Tuning a nanobody against a bacterial protein domain

The starting design is a 121-residue nanobody that rests all three of its binding loops, the CDRs, on a surface made mostly of beta strands. That surface belongs to the target, a gamma-butyrobetaine hydroxylase-like N-terminal domain-containing protein from Methylacidiphilum caldifontis. Every structure here is a prediction, and every verdict on binding is computed from those structures rather than measured.

Target sequence: MIFPRHVDIVGHYLAIQWNDQSESLILLEKLRKNCPCALCQGESTILTQKKAPSLSYSPQSMELKETRIVGSYGLQCFWADGHQTGIYPFSLLYELGKENS

Starting nanobody: QVQLQESGGGLVQAGGSLRLSCAASGTISSLLMDGWYRQAPGKEREFVAAIYREGVTDYADSVKGRFTISRDNAKNTVYLQMNSLKPEDTAVYYCAVTDFSFSRFKPSTYWGQGTQVTVSS

This is the structural model for those sequences.
């Protein structure tokens, strides 16, 4: 099972060192745009298969104030705009930290 | 240790263009950001533009649409293309690089010495 050994907020990045000794730097904009909570996922209904992202973000919505490990599976992120409903499974964070491009 | 060398500053007429360059040398562990800042006489240093390791860019409102930041990874060089220059853009321009060390779990920011940009009316 993948899980974080170290997590910290570094400027505009979330830095994670994983139990397999791999390392991730996830841009906070990317993290926010991939928030898995129901409110953020409302833009991905079955009627929006081609819809461009329409969410309006502020600088505060991209400023991460705090993270908290939840159970044994996820990381809750607390944003400066007050958004805190996103609990990111560790597998999601691991995949976000891998560059495919 | 990272060393930064800015170039491309100078005197230009209002409405003109300049291209600033910032060449980085030395050891970079995990680059987080390249940025440009400026400081006019008697004012605090202010953010101008940034480019992140993923290529995402950010700009101060005062320069958006007129300035473009870009990076040549093969040359470890970041550029600031400045178009439609105004007298208010007169300042010393500094490049900055933020690097992150997983062994120390700490960021470090390095600054260039600055290049003067003067825009005459």
């Amino acid at each position: 099972m993948i899980f974080p050994r170290h997590v910290d907020i570094v400027g505009h990045y979330l830095a994670i060192q994983w139990n397999d000794q791999s390392e991730s730097l996830i841009l906070l904009e990317k993290l926010r745009k991939n928030c898995p909570c129901a409110l953020c996922q409302g833009e991905s209904t079955i009627l929006t298969q081609k819809k461009a992202p329409s969410l309006s973000y502020s600088p505060q919505s991209m400023e991460l104030k705090e993270t908290r490990i939840v159970g044994s599976y996820g990381l809750q992120c607390f944003w400066a705009d007050g958004h805190q409903t996103g609990i990111y499974p560790f597998s999601l964070l691991y995949e976000l930290g891998k560059e495919n491009s | 240790q990272v060393q930064l060398q800015e170039s491309g500053g100078g005197l230009v007429q209002a409405g003109g263009s300049l291209r600033l360059s910032c060449a980085a040398s030395g050891t970079i562990s995990s680059l987080l950001m390249d940025g440009w800042y400026r400081q006019a006489p008697g004012k605090e240093r202010e953010f101008v533009a940034a480019i992140y390791r993923e290529g995402v860019t950010d700009y101060a409102d005062s320069v958006k649409g007129r300035f473009t930041i870009s990076r040549d990874n093969a040359k470890n060089t970041v550029y600031l293309q400045m178009n439609s220059l105004k007298p208010e853009d007169t300042a010393v321009y500094y490049c900055a690089v933020t690097d992150f060390s997983f062994s120390r779990f700490k960021p470090s920011t390095y600054w260039g010495q600055g290049t003067q940009v003067t825009v005459s009316s």

Residues are numbered sequentially along each chain, not by an antibody scheme. In CDR1, the binder's L32 lies against target V10, Y13 and L25 and makes a backbone hydrogen bond to Y13. CDR2 gathers around the same tyrosine: the binder's Y52, R53 and E54 all touch it, while V56 leans on target L27. CDR3 brings F100, F102, F105 and P107 to a stretch that includes target H6, D8, V10, A15, E23 and L25. Mutations always refer to the binder, and each variant is built on and compared with the baseline, meaning the best design so far.

If P107I in CDR3 goes ahead, the predictions have it roughly matching the baseline as a binder. Proline rests on target V10, and isoleucine does the same. Both offer a nonpolar surface to a nonpolar neighbor, which suggests that this contact does not depend on proline's rigid ring. With no clear gain, the proline stays.

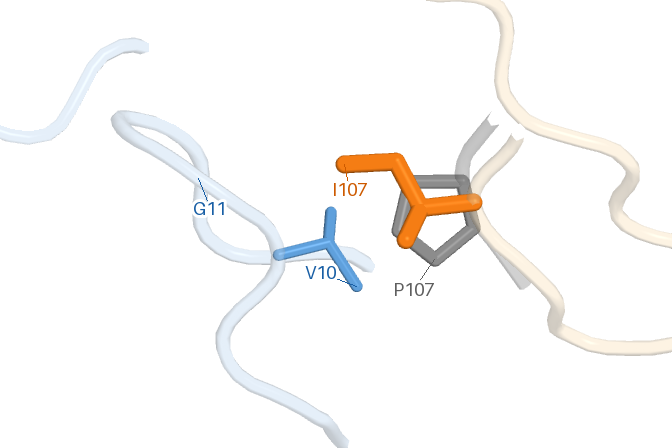
P107I beside target V10 and G11, with the old side chain in gray, the new one in orange and the target's residues in blue. Here and below, any dashes link polar atoms that lie close in one sampled model; a bond that most other predictions lack is treated as absent in the text.

With F105R, also in CDR3, the binder is predicted to hold the target far more tightly. The phenylalanine lay across target H6, V7, D8 and A15. Arginine still lies against H6 and D8, but it also hydrogen bonds to the histidine and forms a salt bridge with the aspartate. Nearby, the binder's F102 picks up target I16. The likely lesson is that this patch is polar: an aromatic ring can cover it, but arginine gives its polar groups a partner. F105R joins the baseline.

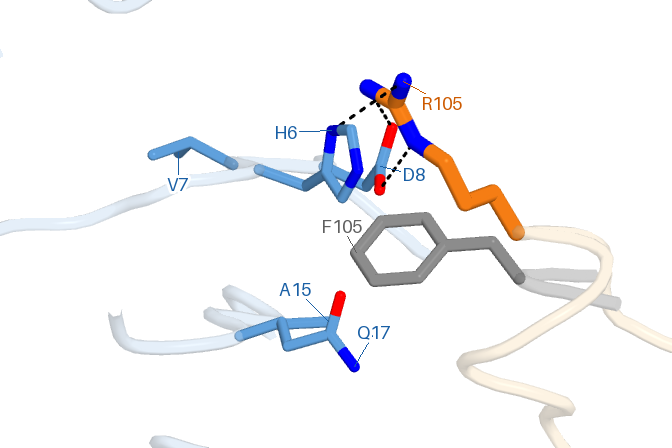
F105R with target H6, V7, D8, A15 and Q17.

Honestly, the E54R mutant looks like a big step backward in the predictions. The CDR2 glutamate touched target Y13 and hydrogen bonded to it. With arginine there, no reliable bound arrangement emerges, so there are no new contacts to inspect. A longer, positively charged side chain may be hard to accommodate, especially next to the binder's own R53. The baseline keeps its glutamate.

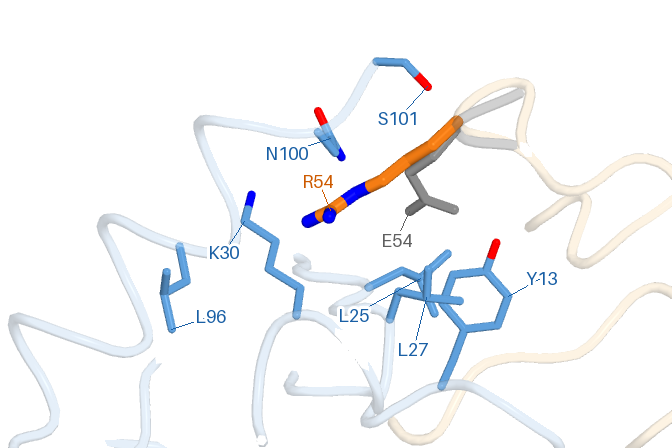
E54R laid onto the earlier design's pose, near target Y13, L25, L27 and K30.

All told, the R53K variant is predicted to bind more weakly. Lysine keeps the positive charge, the backbone hydrogen bond to target Y13 and the packing against Y13 and L25, so the contacts do not explain the loss. Arginine's broad, flat tip may cover those residues better than lysine's narrow one, but that is a guess. R53 stays.

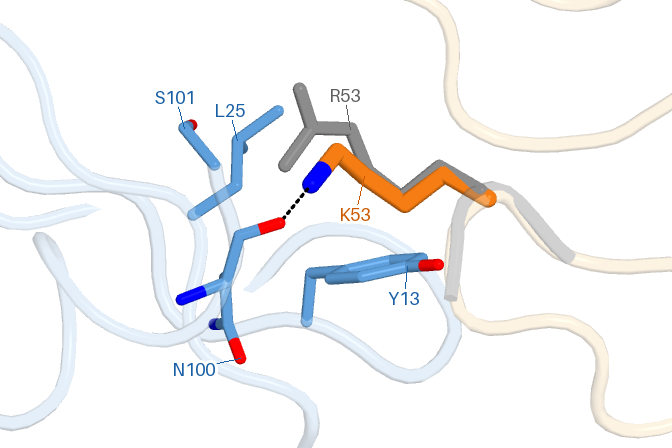
R53K with target Y13, L25, N100 and S101.

Swapped into the baseline, Y52I/G55P/F102H severely impairs predicted binding, and the complex can no longer be modelled with confidence. In the baseline, the binder's Y52 hydrogen bonds to target H12 and lies against H12 and Y13, while F102 spreads over target A15, I16, E23 and L25. G55 has no lasting contact, though a proline there would restrict the CDR2 backbone. Losing the tyrosine ring, stiffening the loop or putting a polar histidine on a largely nonpolar patch could each hurt. This variant cannot separate them, and none is kept.

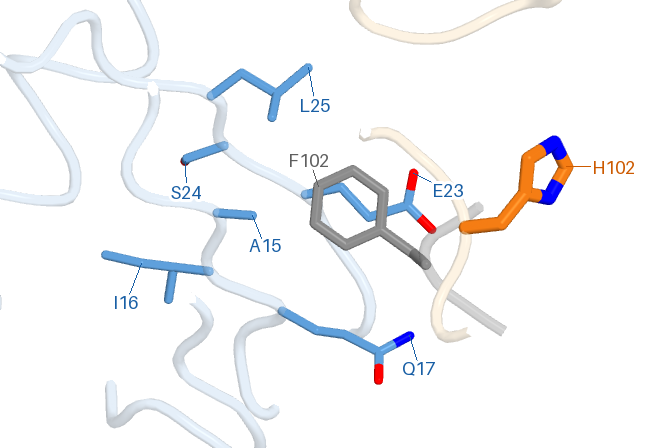
F102H laid onto the earlier design's pose, with target A15, I16, Q17, E23, S24 and L25.

Against the baseline, R53D/F100T/R105L likely loses on predicted binding, and by a wide margin. Again the nanobody finds no convincing placement. Aspartate shortens the side chain that lay along target Y13 and L25 and reverses its charge. Threonine removes the ring that covered target V10 and A15. Leucine can neither hydrogen bond to target H6 nor pair with D8. With these changes arriving together, the blame cannot be divided, and the baseline is unchanged.

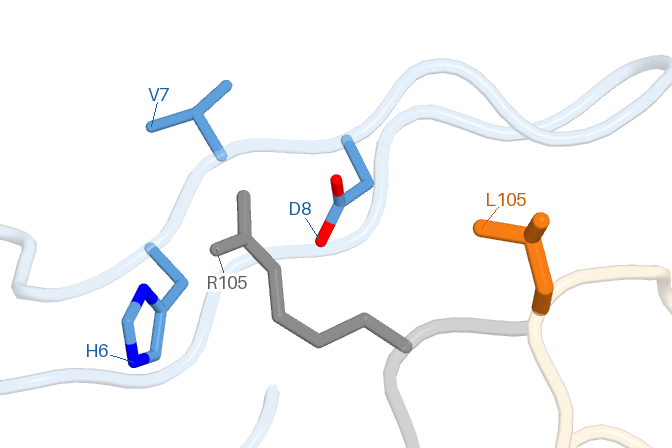
R105L laid onto the earlier design's pose, with target H6, V7 and D8.

If L32I goes ahead in CDR1, the baseline is expected to remain the better binder. Isoleucine touches the same target residues as leucine, V10, Y13 and L25, but the backbone hydrogen bond to Y13 disappears. The two side chains have the same atoms, yet isoleucine branches right next to the backbone, which may nudge the loop out of position for that bond. Leucine is retained.

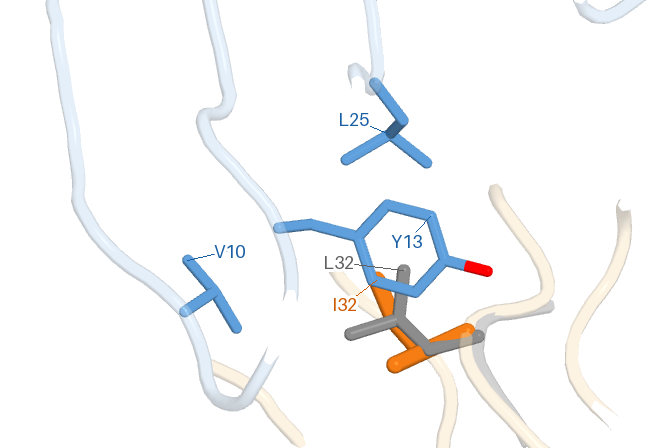
L32I among target V10, Y13 and L25.

With L32F, the modelled binder appears to hold the target much less tightly. Where leucine nestled among target V10, Y13 and L25, phenylalanine yields no dependable complex. Its rigid ring is plausibly too bulky for the space. Taken with the isoleucine result, this suggests that being hydrophobic is not enough at position 32 and that shape matters too. Leucine stays again.

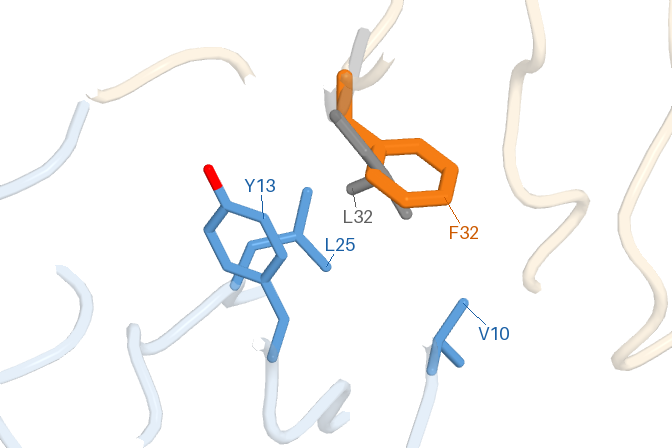
L32F among target V10, Y13 and L25.

Honestly, the F102L mutant comes out of the predictions as a major setback. The CDR3 phenylalanine spans target A15, I16, E23 and L25, and with leucine in its place the binding mode becomes uncertain. Leucine is still nonpolar, but it is smaller and has no flat face, so it probably cannot cover the same stretch of sheet. The baseline keeps F102.

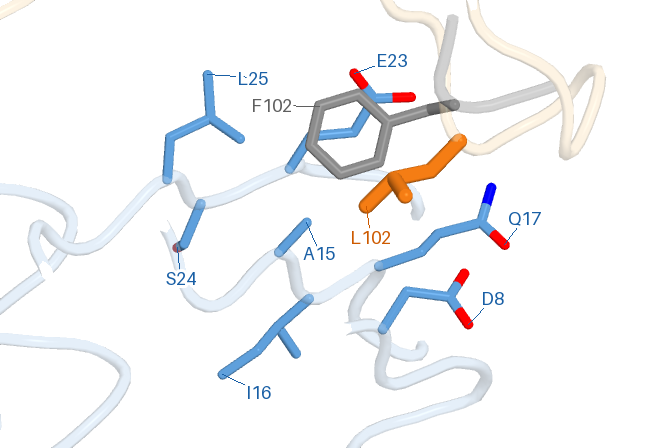
F102L with target A15, I16, E23, L25 and neighboring residues.

All told, the D58E/R105F/S108Y variant is computed to bind far more weakly. Positions 58 and 108 have no regular contact with the target before or after. The restored phenylalanine at 105 lies on target H6, D8 and A15, without arginine's hydrogen bond or salt bridge. Elsewhere, the binder's L32 loses target V10, and F102 loses A15 and I16. Since this undoes the earlier F105R gain, position 105 is the natural suspect, though the other mutations may contribute. All three are dropped.

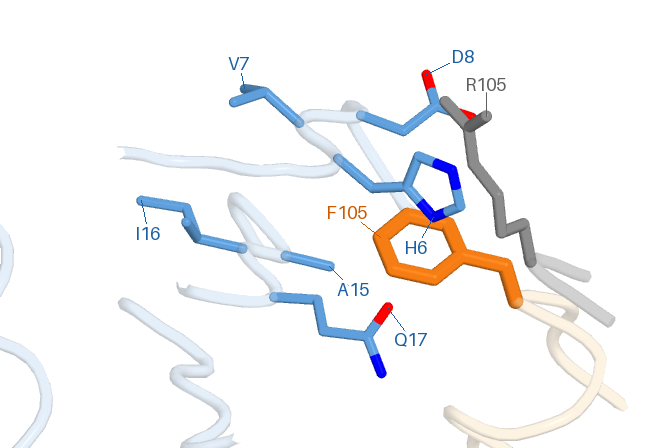
R105F with target H6, V7, D8, A15, I16 and Q17.

Swapped into the baseline, R105A sharply reduces predicted binding and leaves no trustworthy model of the complex. A methyl group cannot reproduce arginine's hydrogen bond to target H6 or its salt bridge with D8, and it offers little surface in exchange. This argues that F105R did more than remove an ill-suited ring, and that the arginine itself contributes. It stays.

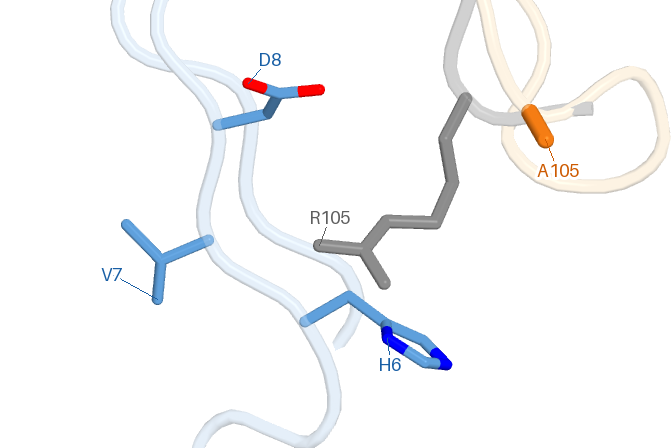
R105A with target H6, V7 and D8.

Against the baseline, S29Y/S30R/E54Q likely wins on predicted binding. In CDR1, S30 only grazed target L25, whereas arginine lies against it and reaches target E23 to form a salt bridge. Position 29 stays clear of the target as either serine or tyrosine. In CDR2, glutamine gives up the glutamate's hydrogen bond and packing with target Y13 and just brushes L27 and E99. The binder's R105 also stops packing against target D8, though their salt bridge holds.

The new charge pair is an appealing explanation, and removing a negative charge near target E99 could help too, but no mutation here is tested alone. The result does show that the design can do without the hydrogen bond from position 54, so its loss is unlikely to be the whole story for E54R. All three mutations enter the baseline.

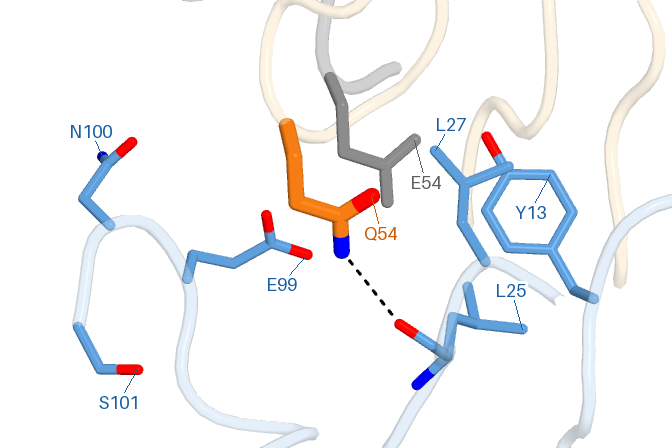
E54Q with target Y13, L25, L27, E99, N100 and S101.

If Y52I goes ahead on its own, the new baseline is predicted to be much the better binder. The tyrosine now rests against target H12, Y13 and L27, and with isoleucine the nanobody has no well-supported position on the target. A short, branched side chain presumably cannot replace a broad ring set against two other rings. This mutation could have been enough to sink Y52I/G55P/F102H, although that does not clear its companions. Y52 stays.

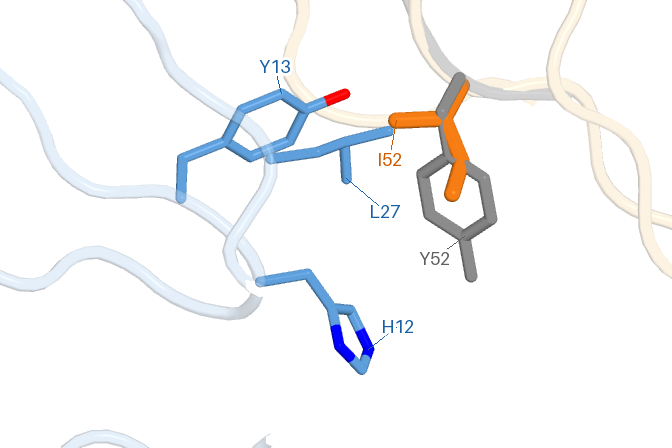
Y52I laid onto the earlier design's pose, with target H12, Y13 and L27.

With R105F alone, the binder appears in the predictions to bind far less tightly. Phenylalanine again settles on target H6, D8 and A15, the hydrogen bond and salt bridge vanish, and the binder's F102 loses target I16. This mirrors F105R in a design that now has a salt bridge to target E23, so that charge pair does not seem to make the one with D8 dispensable. Arginine is retained.

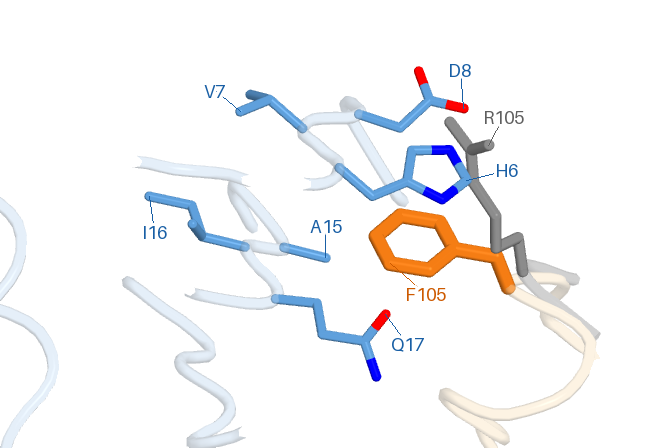
R105F with target H6, V7, D8, A15, I16 and Q17.

Honestly, the M33S mutant looks like an improvement in predicted binding. Neither methionine nor serine at this CDR1 position makes a consistent contact with the target. Elsewhere, the binder's R105 packs against target D8 again, while L32 loses target V10. That trade does not clearly explain the gain, though a smaller side chain may let the loops settle a little differently. M33S is carried forward.

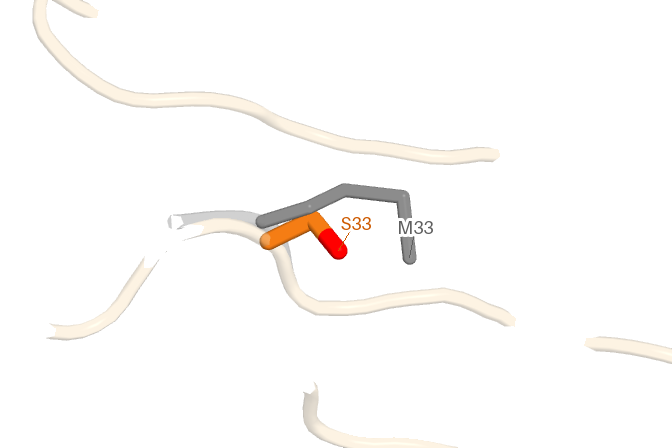
M33S, with no target residue close enough to be drawn.

All told, the T98S variant is predicted to bind much more weakly, and its placement on the target becomes unreliable. The threonine has no stable contact with the target, so the interface offers no direct explanation. It sits at the start of CDR3, where its extra methyl group and branched shape may help brace the loop carrying the binder's F100, F102 and R105. T98 stays.

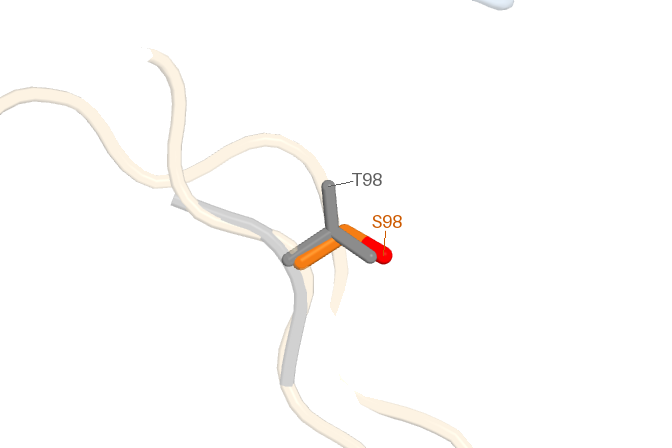
T98S laid onto the earlier design's pose, with no target residue close enough to be drawn.

Swapped into the baseline, S108T leaves predicted binding about where it was. Neither serine nor threonine at this CDR3 position engages the target, and the added methyl group seems to be tolerated without bringing any benefit. The baseline keeps its serine.

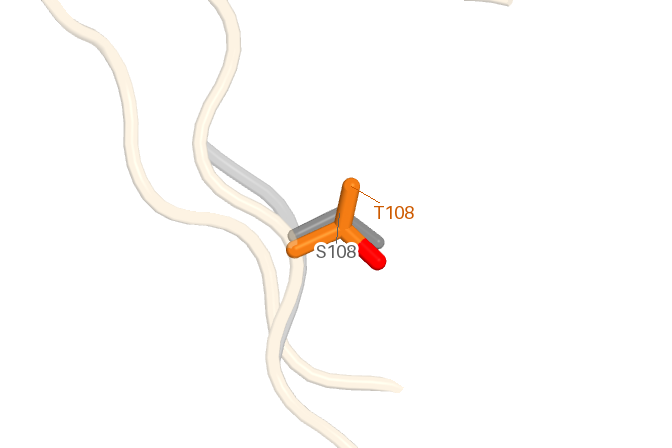
S108T, with no target residue close enough to be drawn.

The best design overall carries S29Y/S30R/M33S/E54Q/F105R. It is predicted to bind far better than the starting nanobody, and its interface is modelled with confidence.

Final nanobody: QVQLQESGGGLVQAGGSLRLSCAASGTIYRLLSDGWYRQAPGKEREFVAAIYRQGVTDYADSVKGRFTISRDNAKNTVYLQMNSLKPEDTAVYYCAVTDFSFSRRKPSTYWGQGTQVTVSS

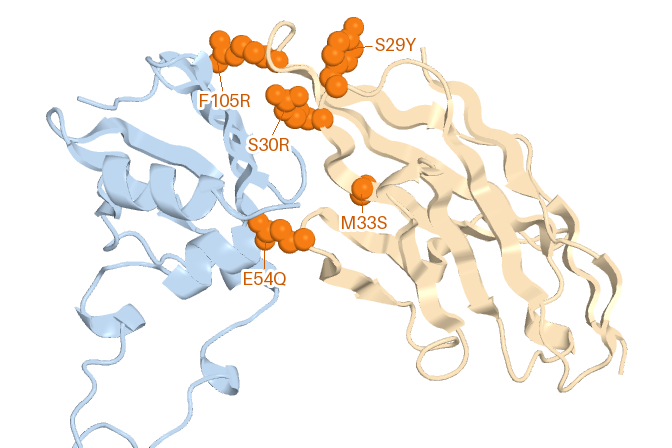
The whole final complex, with the target in pale blue, the binder in pale orange and the side chains that differ from the start as orange spheres.

For this target, the predictions favor a snug, largely nonpolar core with positive charges placed to meet its acidic residues. The clearest preference is for arginine at binder position 105, pairing with target D8 and hydrogen bonding to H6, where phenylalanine and alanine both fare much worse. Arginine at 30 meets target E23, although its benefit is seen only alongside other mutations. In the core, the models favor leucine at 32 and arginine at 53 against target Y13 and L25, tyrosine at 52 against H12 and Y13, and phenylalanine at 102 across A15, I16, E23 and L25. The binder's F100 covers target V10 and A15 and its V56 rests on L27, but neither is tested alone. Position 107 accepts proline or isoleucine against target V10.

The predictions argue against trading the rings at 52 and 102 for aliphatic side chains, changing leucine's shape or bulk at 32, and treating lysine as a stand-in at 53. Positive charge is not welcome everywhere: arginine at 54 fares badly, while the best design has a neutral glutamine there beside target E99. Even away from the contact surface the models have preferences, favoring a small serine at 33 and keeping the threonine at 98.